# Changes to a minibinder against a DUF4259 domain-containing protein

The target is a DUF4259 domain-containing protein from Sphingomonadales.

Target sequence: MADIWIQGSFAFRCTAAECALIEEVANAGYALANDDAPDPPSAALLAAFPPDDANARWSGFREAFNDPEFPTIGADFIAETCPDDPSARIVCFASMDDFDAAAIAVVIQRCCPETLAKGPIGFEWAMTCSKPRIGEFGGGWCAIFADRIEIDATNEALSRALAGDGN

Starting binder, 67 residues: SRRARRLGLSDDEYSALFKIAMRALLRLFFSDDSDDSDDRSNSSYGAGYFFAALQDLFQSALAAFRR

Predicted structure:
Amino acid sequence: MADIWIQGSFAFRCTAAECALIEEVANAGYALANDDAPDPPSAALLAAFPPDDANARWSGFREAFNDPEFPTIGADFIAETCPDDPSARIVCFASMDDFDAAAIAVVIQRCCPETLAKGPIGFEWAMTCSKPRIGEFGGGWCAIFADRIEIDATNEALSRALAGDGN
Amino acid sequence: SRRARRLGLSDDEYSALFKIAMRALLRLFFSDDSDDSDDRSNSSYGAGYFFAALQDLFQSALAAFRR
Repeated sequence: MADIWIQGSFAFRCTAAECALIEEVANAGYALANDDAPDPPSAALLAAFPPDDANARWSGFREAFNDPEFPTIGADFIAETCPDDPSARIVCFASMDDFDAAAIAVVIQRCCPETLAKGPIGFEWAMTCSKPRIGEFGGGWCAIFADRIEIDATNEALSRALAGDGN
Repeated sequence: SRRARRLGLSDDEYSALFKIAMRALLRLFFSDDSDDSDDRSNSSYGAGYFFAALQDLFQSALAAFRR
């Protein structure tokens, strides 16, 4: 059986506070996905993901993701300090198998408002197959703005073009 | 992770090795960058192009782990 891999890797500069919030989001998402109790959410997390239901403080967090049962960040995440600026971080998202552009984009948009005020953050991904097959190859891009997220993929764009939408 | 299972690794082992590779990748591309660019999209570095390097760095970390 052929495997389909969604693969991506990108990095950007953000604040230490934004980085810390991404780390909290990643830890909480992992705990919730395993039906474990996460650490109590910080004020920053609740501000970024306001509860929809006063009796369920994680409700806004869960509903921000396409699959609320698995509100995970969709990649591995690391951060490095910036020697020239102790208030900044270089952060990297990457996955070689299950890169989830939509989850990554919402996490960055909600956690990085100061960075997004300076300009958008963009990334690309690839879809590859372990065996050569027609229609199991492609990729996409995402641009994250303070007020919106734009995502498109090559097979969706091709499908629109063949149906006549692109002209 | 599906890739962890294919390699005979726990999810924790795979994640740790992959993060070693990610950190090495960042050091290659960001440690000496001192440019003062007028680029208005200045919040992103090195989008997407270094995937083959990441795979090579991961294989190096995996080989060291299996020794």

All structures and outcomes here come from computation, and none has been measured in an experiment.

## L25Y/F51Q

The L25Y/F51Q variant is predicted to bind about as tightly as the starting design, which remains the baseline. Position 25, in the binder's second helix, makes no lasting target contact as leucine or tyrosine. In the third helix, F51 rests against target Q7 and M96, whereas glutamine lies against Q7 and G8 and hydrogen-bonds to S9. The new polar contact may compensate for the lost contact with methionine.

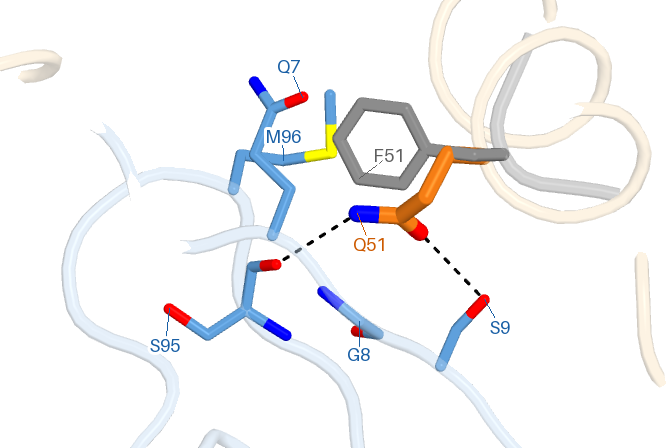
F51Q beside target Q7, S9 and M96, with the old side chain gray, the new one orange and target residues blue. In every panel, a dashed line is a polar contact in that particular model; the description keeps to bonds found in a majority of the models.

## S15L/L26Y

The predicted consequence of S15L/L26Y is greatly weakened binding. Both changes fall in the second helix, where S15 hydrogen-bonds to target D76 and L26 nestles against target I78, E80, I90 and C92. The variant cannot be placed reliably on the target. Leucine cannot keep the serine's bond, and tyrosine may be too bulky for the site at 26, but either could be responsible.

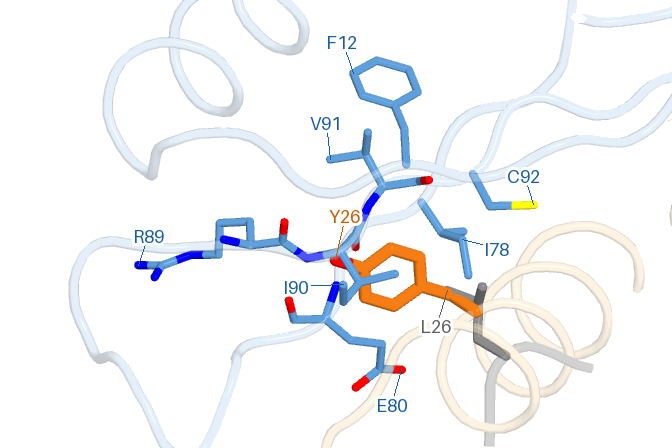
L26Y near target I78, E80, I90 and C92, with the variant laid onto the earlier design's pose.

## R2L/F51K

For R2L/F51K, the modelled interface binds far worse, and no dependable arrangement emerges. In the baseline, R2 of the first helix forms a salt bridge with target D98, hydrogen-bonds to the backbone at I4 and D97, and leans on W5. Leucine offers neither the charge nor the side-chain donors for this acidic patch. Lysine at 51, meanwhile, puts a charge where a ring met target Q7 and M96, which may add to the loss.

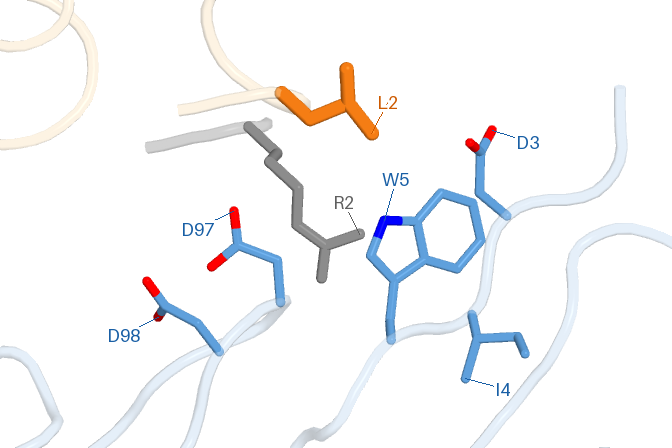
R2L with target D3, I4, W5, D97 and D98.

## S41L/F51H

Carrying S41L/F51H, the binder is expected to attach more firmly, and this variant becomes the baseline. S41, in the loop before the third helix, has no persistent target contact, but leucine reaches target R13, plausibly using the nonpolar stem of that side chain. H51 keeps the contact with target Q7 and gives up M96, while binder R6 gains contact with target W5. The added loop contact and a more polar ring at 51 could each contribute.

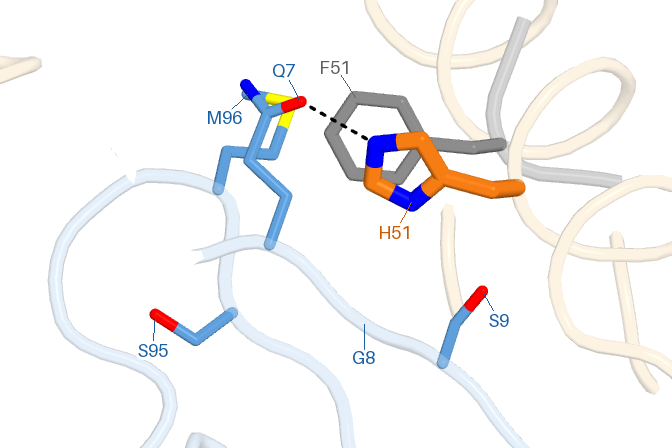
F51H with target Q7, G8, S9 and M96.

## R2K/H51F

The R2K/H51F variant is predicted to bind less tightly than the baseline. Lysine retains contact with target W5 but loses the arginine's salt bridges to D3 and D98 and its hydrogen bonds to I4 and D97. Binder R3 also loses its bond to the target backbone at M96. F51 touches target G8 and M96 as well as Q7, and binder Q55 meets M96, yet the pair still falls short. Positive charge alone seems insufficient at position 2, perhaps because arginine's broad guanidinium group can serve several acceptors at once.

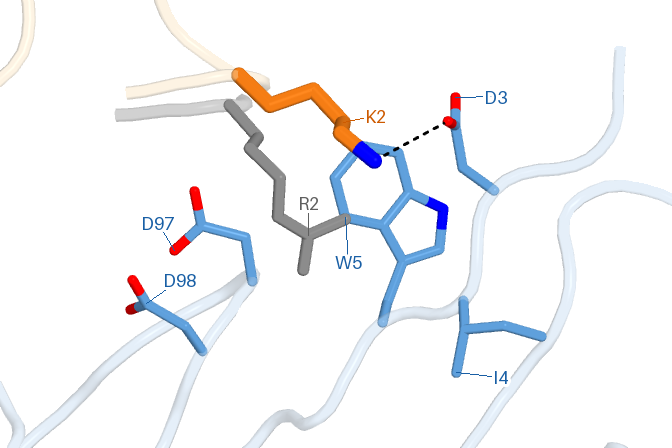
R2K with target D3, I4, W5, D97 and D98.

## F18E/F58Y

F18E/F58Y sharply weakens predicted binding and leaves the binder's placement uncertain. F18, in the second helix, covers target D76, A94, S95 and M96, and F58, in the third, also meets M96. Glutamate removes a large nonpolar surface and would bring a negative charge near D76. That is a plausible cause, although the hydroxyl added at 58 may also be unwelcome.

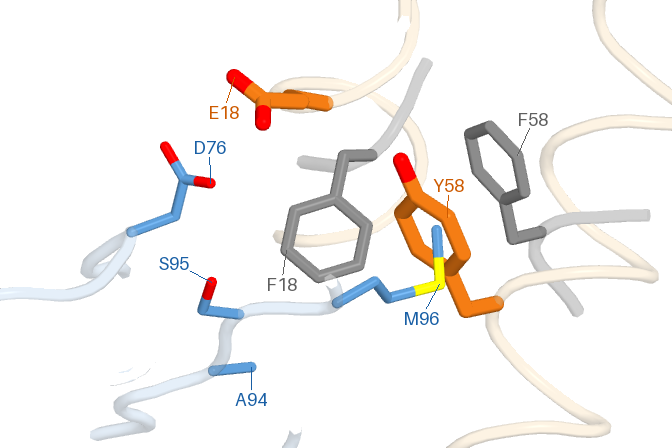
F18E and F58Y near target D76, A94, S95 and M96, with the variant laid onto the earlier design's pose.

## R2Q/F58N

With R2Q/F58N, the interface is computed to bind much worse, and the model settles on no trustworthy complex. Glutamine can donate hydrogen bonds but cannot replace the salt bridges from R2 to target D3 and D98. Asparagine at 58 removes the ring that lies against target M96. The variant thus alters both a charged and a nonpolar attachment.

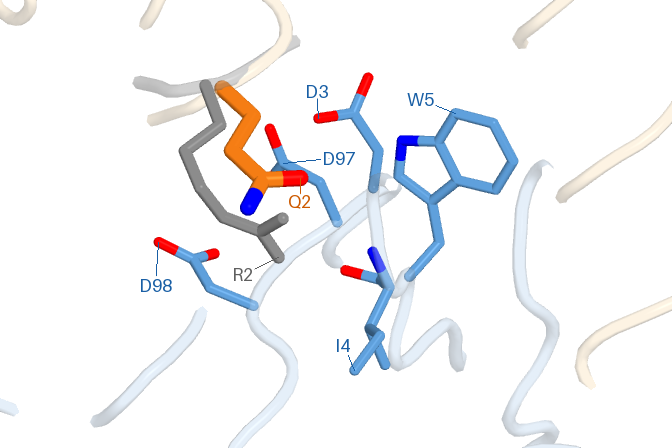
R2Q with target D3, I4, W5, D97 and D98.

## F18Y/S43G

Carrying F18Y/S43G, the binder is predicted to attach far less firmly. Y18 still meets target D76, A94 and M96 but loses S95. In the loop, S43 only grazes target A11, and glycine brushes F10, A11, F12 and G122. Binder F58 leaves target M96, while binder Q55 reaches it and F50 reaches target C92. These modest shifts do not explain so large a loss, though a poorly accommodated hydroxyl or a looser loop might.

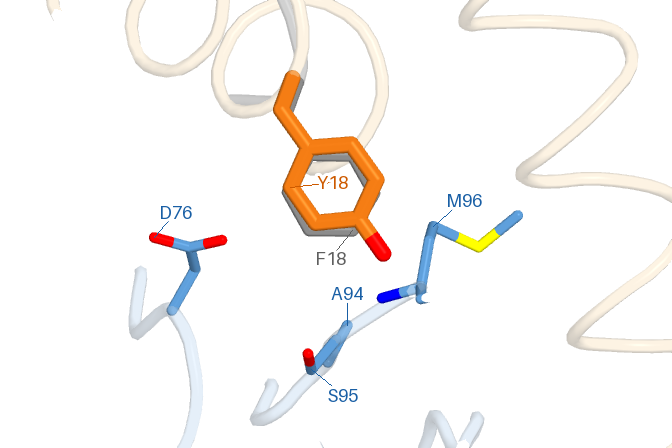
F18Y with target D76, A94, S95 and M96.

## R6I/M22H

The R6I/M22H variant is expected to bind much less tightly than the baseline, and its position on the target is unresolved. R6, in the first helix, pairs with target D3 and lies against W5, and isoleucine cannot preserve the charge pairing. M22, in the second helix, fits against target D76, F77, I78, C92 and A94. A rigid, polar histidine may follow this largely nonpolar surface less well than flexible methionine.

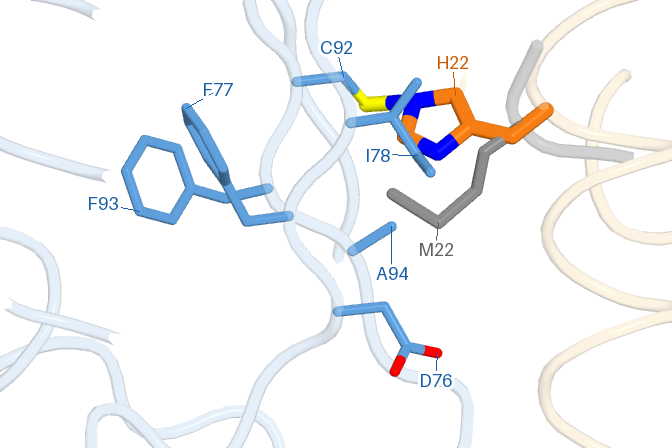
M22H with target D76, F77, I78, C92 and A94.

## L41F/F50H

The computed consequence of L41F/F50H is weaker binding. Phenylalanine at 41 trades leucine's contact with target R13 for A11 and F12. In the third helix, F50 sits against target S9 and F10, whereas histidine only skims S9. Binder A47 and F58 also lose their contacts with target E124 and M96, respectively. The smaller, more polar ring at 50 may support the helix less well, though the loop change could share the blame.

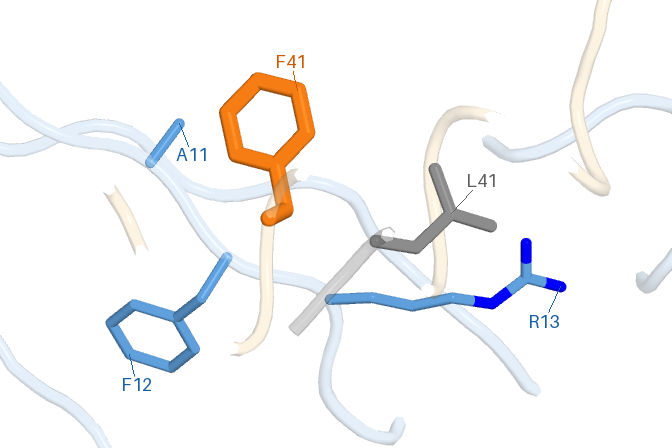
L41F near target A11, F12 and R13, with the old binder laid onto the new pose.

## F30V/F50Q

For F30V/F50Q, the predicted interface binds worse. F30, in the second helix, spans target A11 and I90, but the shorter valine scarcely reaches I90. Q50 keeps only faint contact with target S9 and F10, and a gained contact between binder Q55 and target M96 does not make up the difference. Both variants at 50 thin its contacts, suggesting that a large hydrophobic ring suits the site.

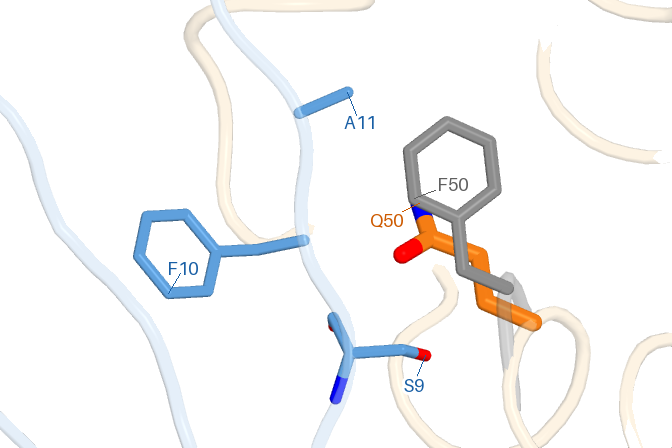
F50Q with target S9, F10 and A11.

## S1F/F58I

Carrying S1F/F58I, the binder is expected to attach far more weakly, with no reliable binding geometry. The terminal S1 hydrogen-bonds to target D97, and phenylalanine has no side-chain donor to offer. Isoleucine keeps position 58 hydrophobic but may not reach target M96. Tyrosine, asparagine and isoleucine at 58 all accompany large losses, which hints at a preference for phenylalanine, although each comes with a second change.

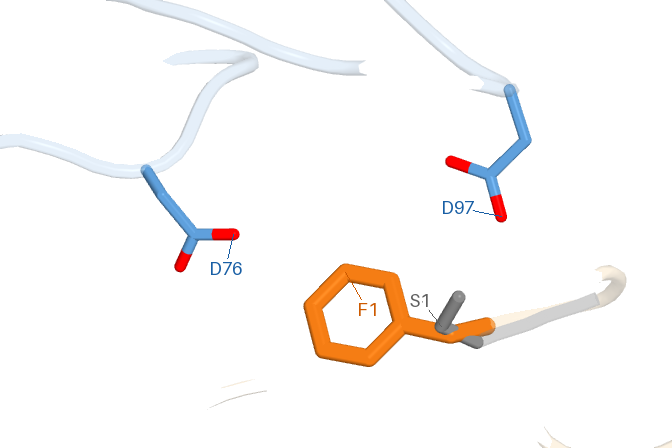
S1F with target D76 and D97.

## R2Q/L54I

The R2Q/L54I variant is predicted to bind less tightly than the baseline. Arginine's salt bridges and hydrogen bonds vanish, leaving Q2 in marginal contact with target D3, W5 and D97. In the third helix, position 54 only grazes target S9 and A94 as either residue, with isoleucine also brushing M96. Binder A47 loses target E124. The loss of R2 is the likelier cause, and the milder outcome than with R2Q/F58N suggests that F58N adds harm of its own.

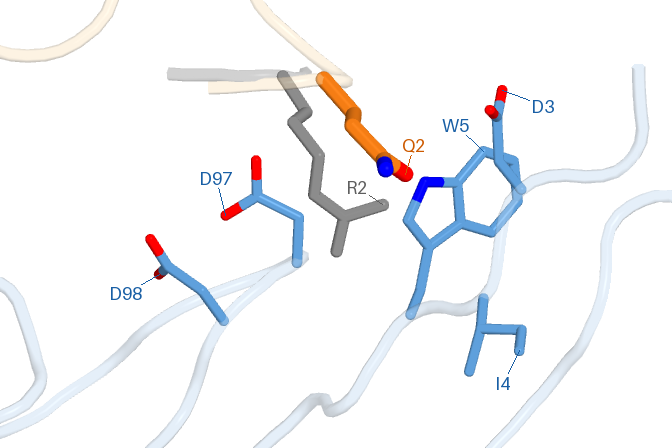
R2Q with target D3, I4, W5, D97 and D98.

## N42Q/G46S

N42Q/G46S strengthens predicted binding and becomes the baseline. In the binder's loop, N42 lies only loosely near target F12, R13, P120 and I121. Glutamine, longer by a methylene, hydrogen-bonds to the target backbone at A11 and G122 and rests against F12. Position 46 makes no sustained target contact before or after.

Elsewhere, the backbone of binder S37 now bonds to target R13, binder Y45 bonds to the target backbone at A11, and binder F50 reaches target C92. The longer amide may anchor the loop to the target's strands, but serine could also help by restricting the loop's motion.

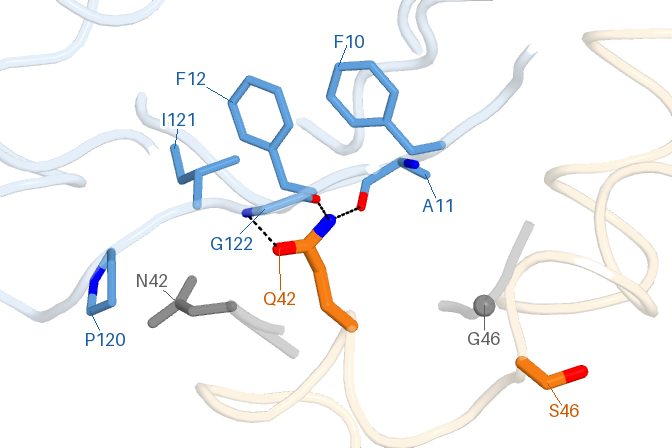
N42Q and G46S near target A11, F12 and G122, with the old binder laid onto the new pose.

## S15R/H51F

For S15R/H51F, the modelled interface binds far worse, even though R15 forms a salt bridge with target D76, which S15 now hardly touches. In this baseline, H51 hydrogen-bonds to target Q7 and S9. Phenylalanine keeps contact with Q7 and G8 and adds M96, but cannot make those bonds. Binder R6, S37 and L41 also lose contacts with target W5, R13 and I90, respectively. The missing hydrogen bonds may matter, or a large residue at 15 may disturb the fit, as would be consistent with the S15L variant.

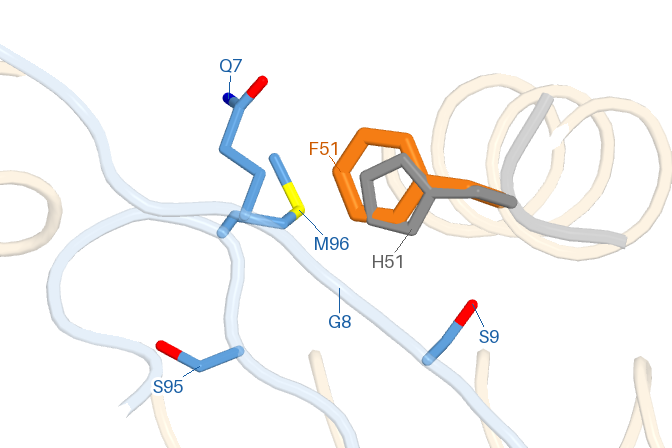
H51F with target Q7, G8, S9 and M96.

## R6G/R27I

Carrying R6G/R27I, the binder is predicted to attach much less firmly and cannot be positioned with confidence. The changes remove the salt bridges from R6 to target D3 and from R27, in the second helix, to target E80. Glycine also gives up contact with target W5 and may destabilize the first helix. Both variants lacking R6 fare badly, consistent with a useful charge there, though neither isolates it.

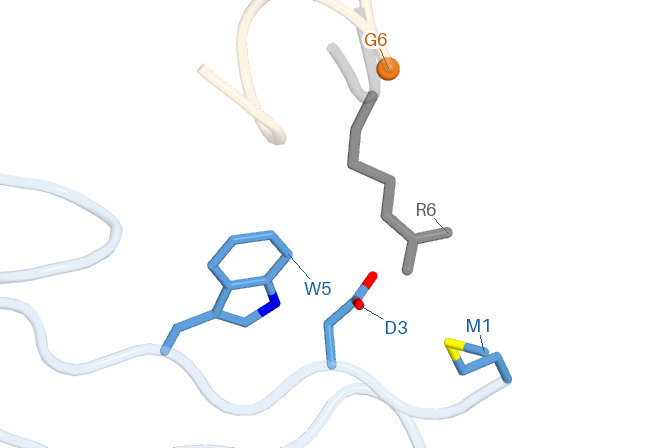
R6G with target M1, D3 and W5.

## The final design and what the target favors

The best design carries S41L/N42Q/G46S/F51H. Its interface is modelled with confidence, and it is predicted to bind far better than the starting design.

Final sequence: SRRARRLGLSDDEYSALFKIAMRALLRLFFSDDSDDSDDRLQSSYSAGYFHAALQDLFQSALAAFRR

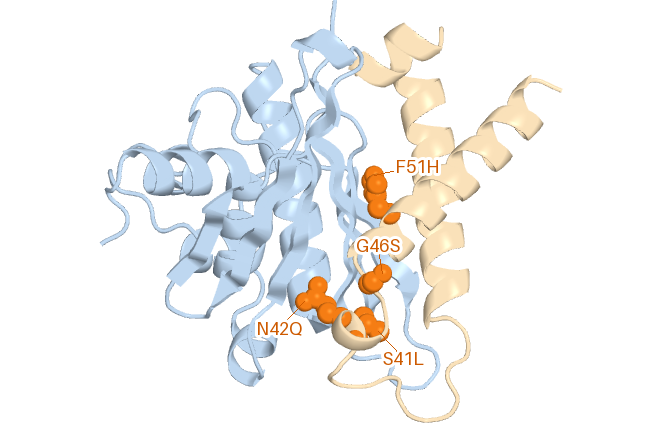
The final complex, with the target pale blue, the binder pale orange and side chains that differ from the start as orange spheres.

Because every variant combines two changes, preferences at single positions remain inferences. The predictions favor arginines facing the target's acidic residues: binder R2 at D98 and the neighboring backbone, R6 at D3 and W5, and R23 and R27 at E80. Position 2 has the most evidence, since variants with leucine, lysine or glutamine there all lose ground.

They also favor keeping the binder's hydrophobic face. F18 and F58 meet target M96, while M22, L26 and F30 cover the strands bearing target I78, I90, C92 and A11, and F50 lies against target S9, F10 and C92. In the loop, the favored design has leucine at 41 against target F12, R13 and I90, glutamine at 42 bonding to the target backbone, and serine at 46. At 51 it has histidine, a ring that can also hydrogen-bond to target Q7 and S9.

The predictions argue against removing the interface arginines, shrinking the hydrophobic side chains or making them polar, and replacing the serines at 1 and 15 with bulky residues. A new contact, even a salt bridge, is a poor guide if the rest of the interface loosens.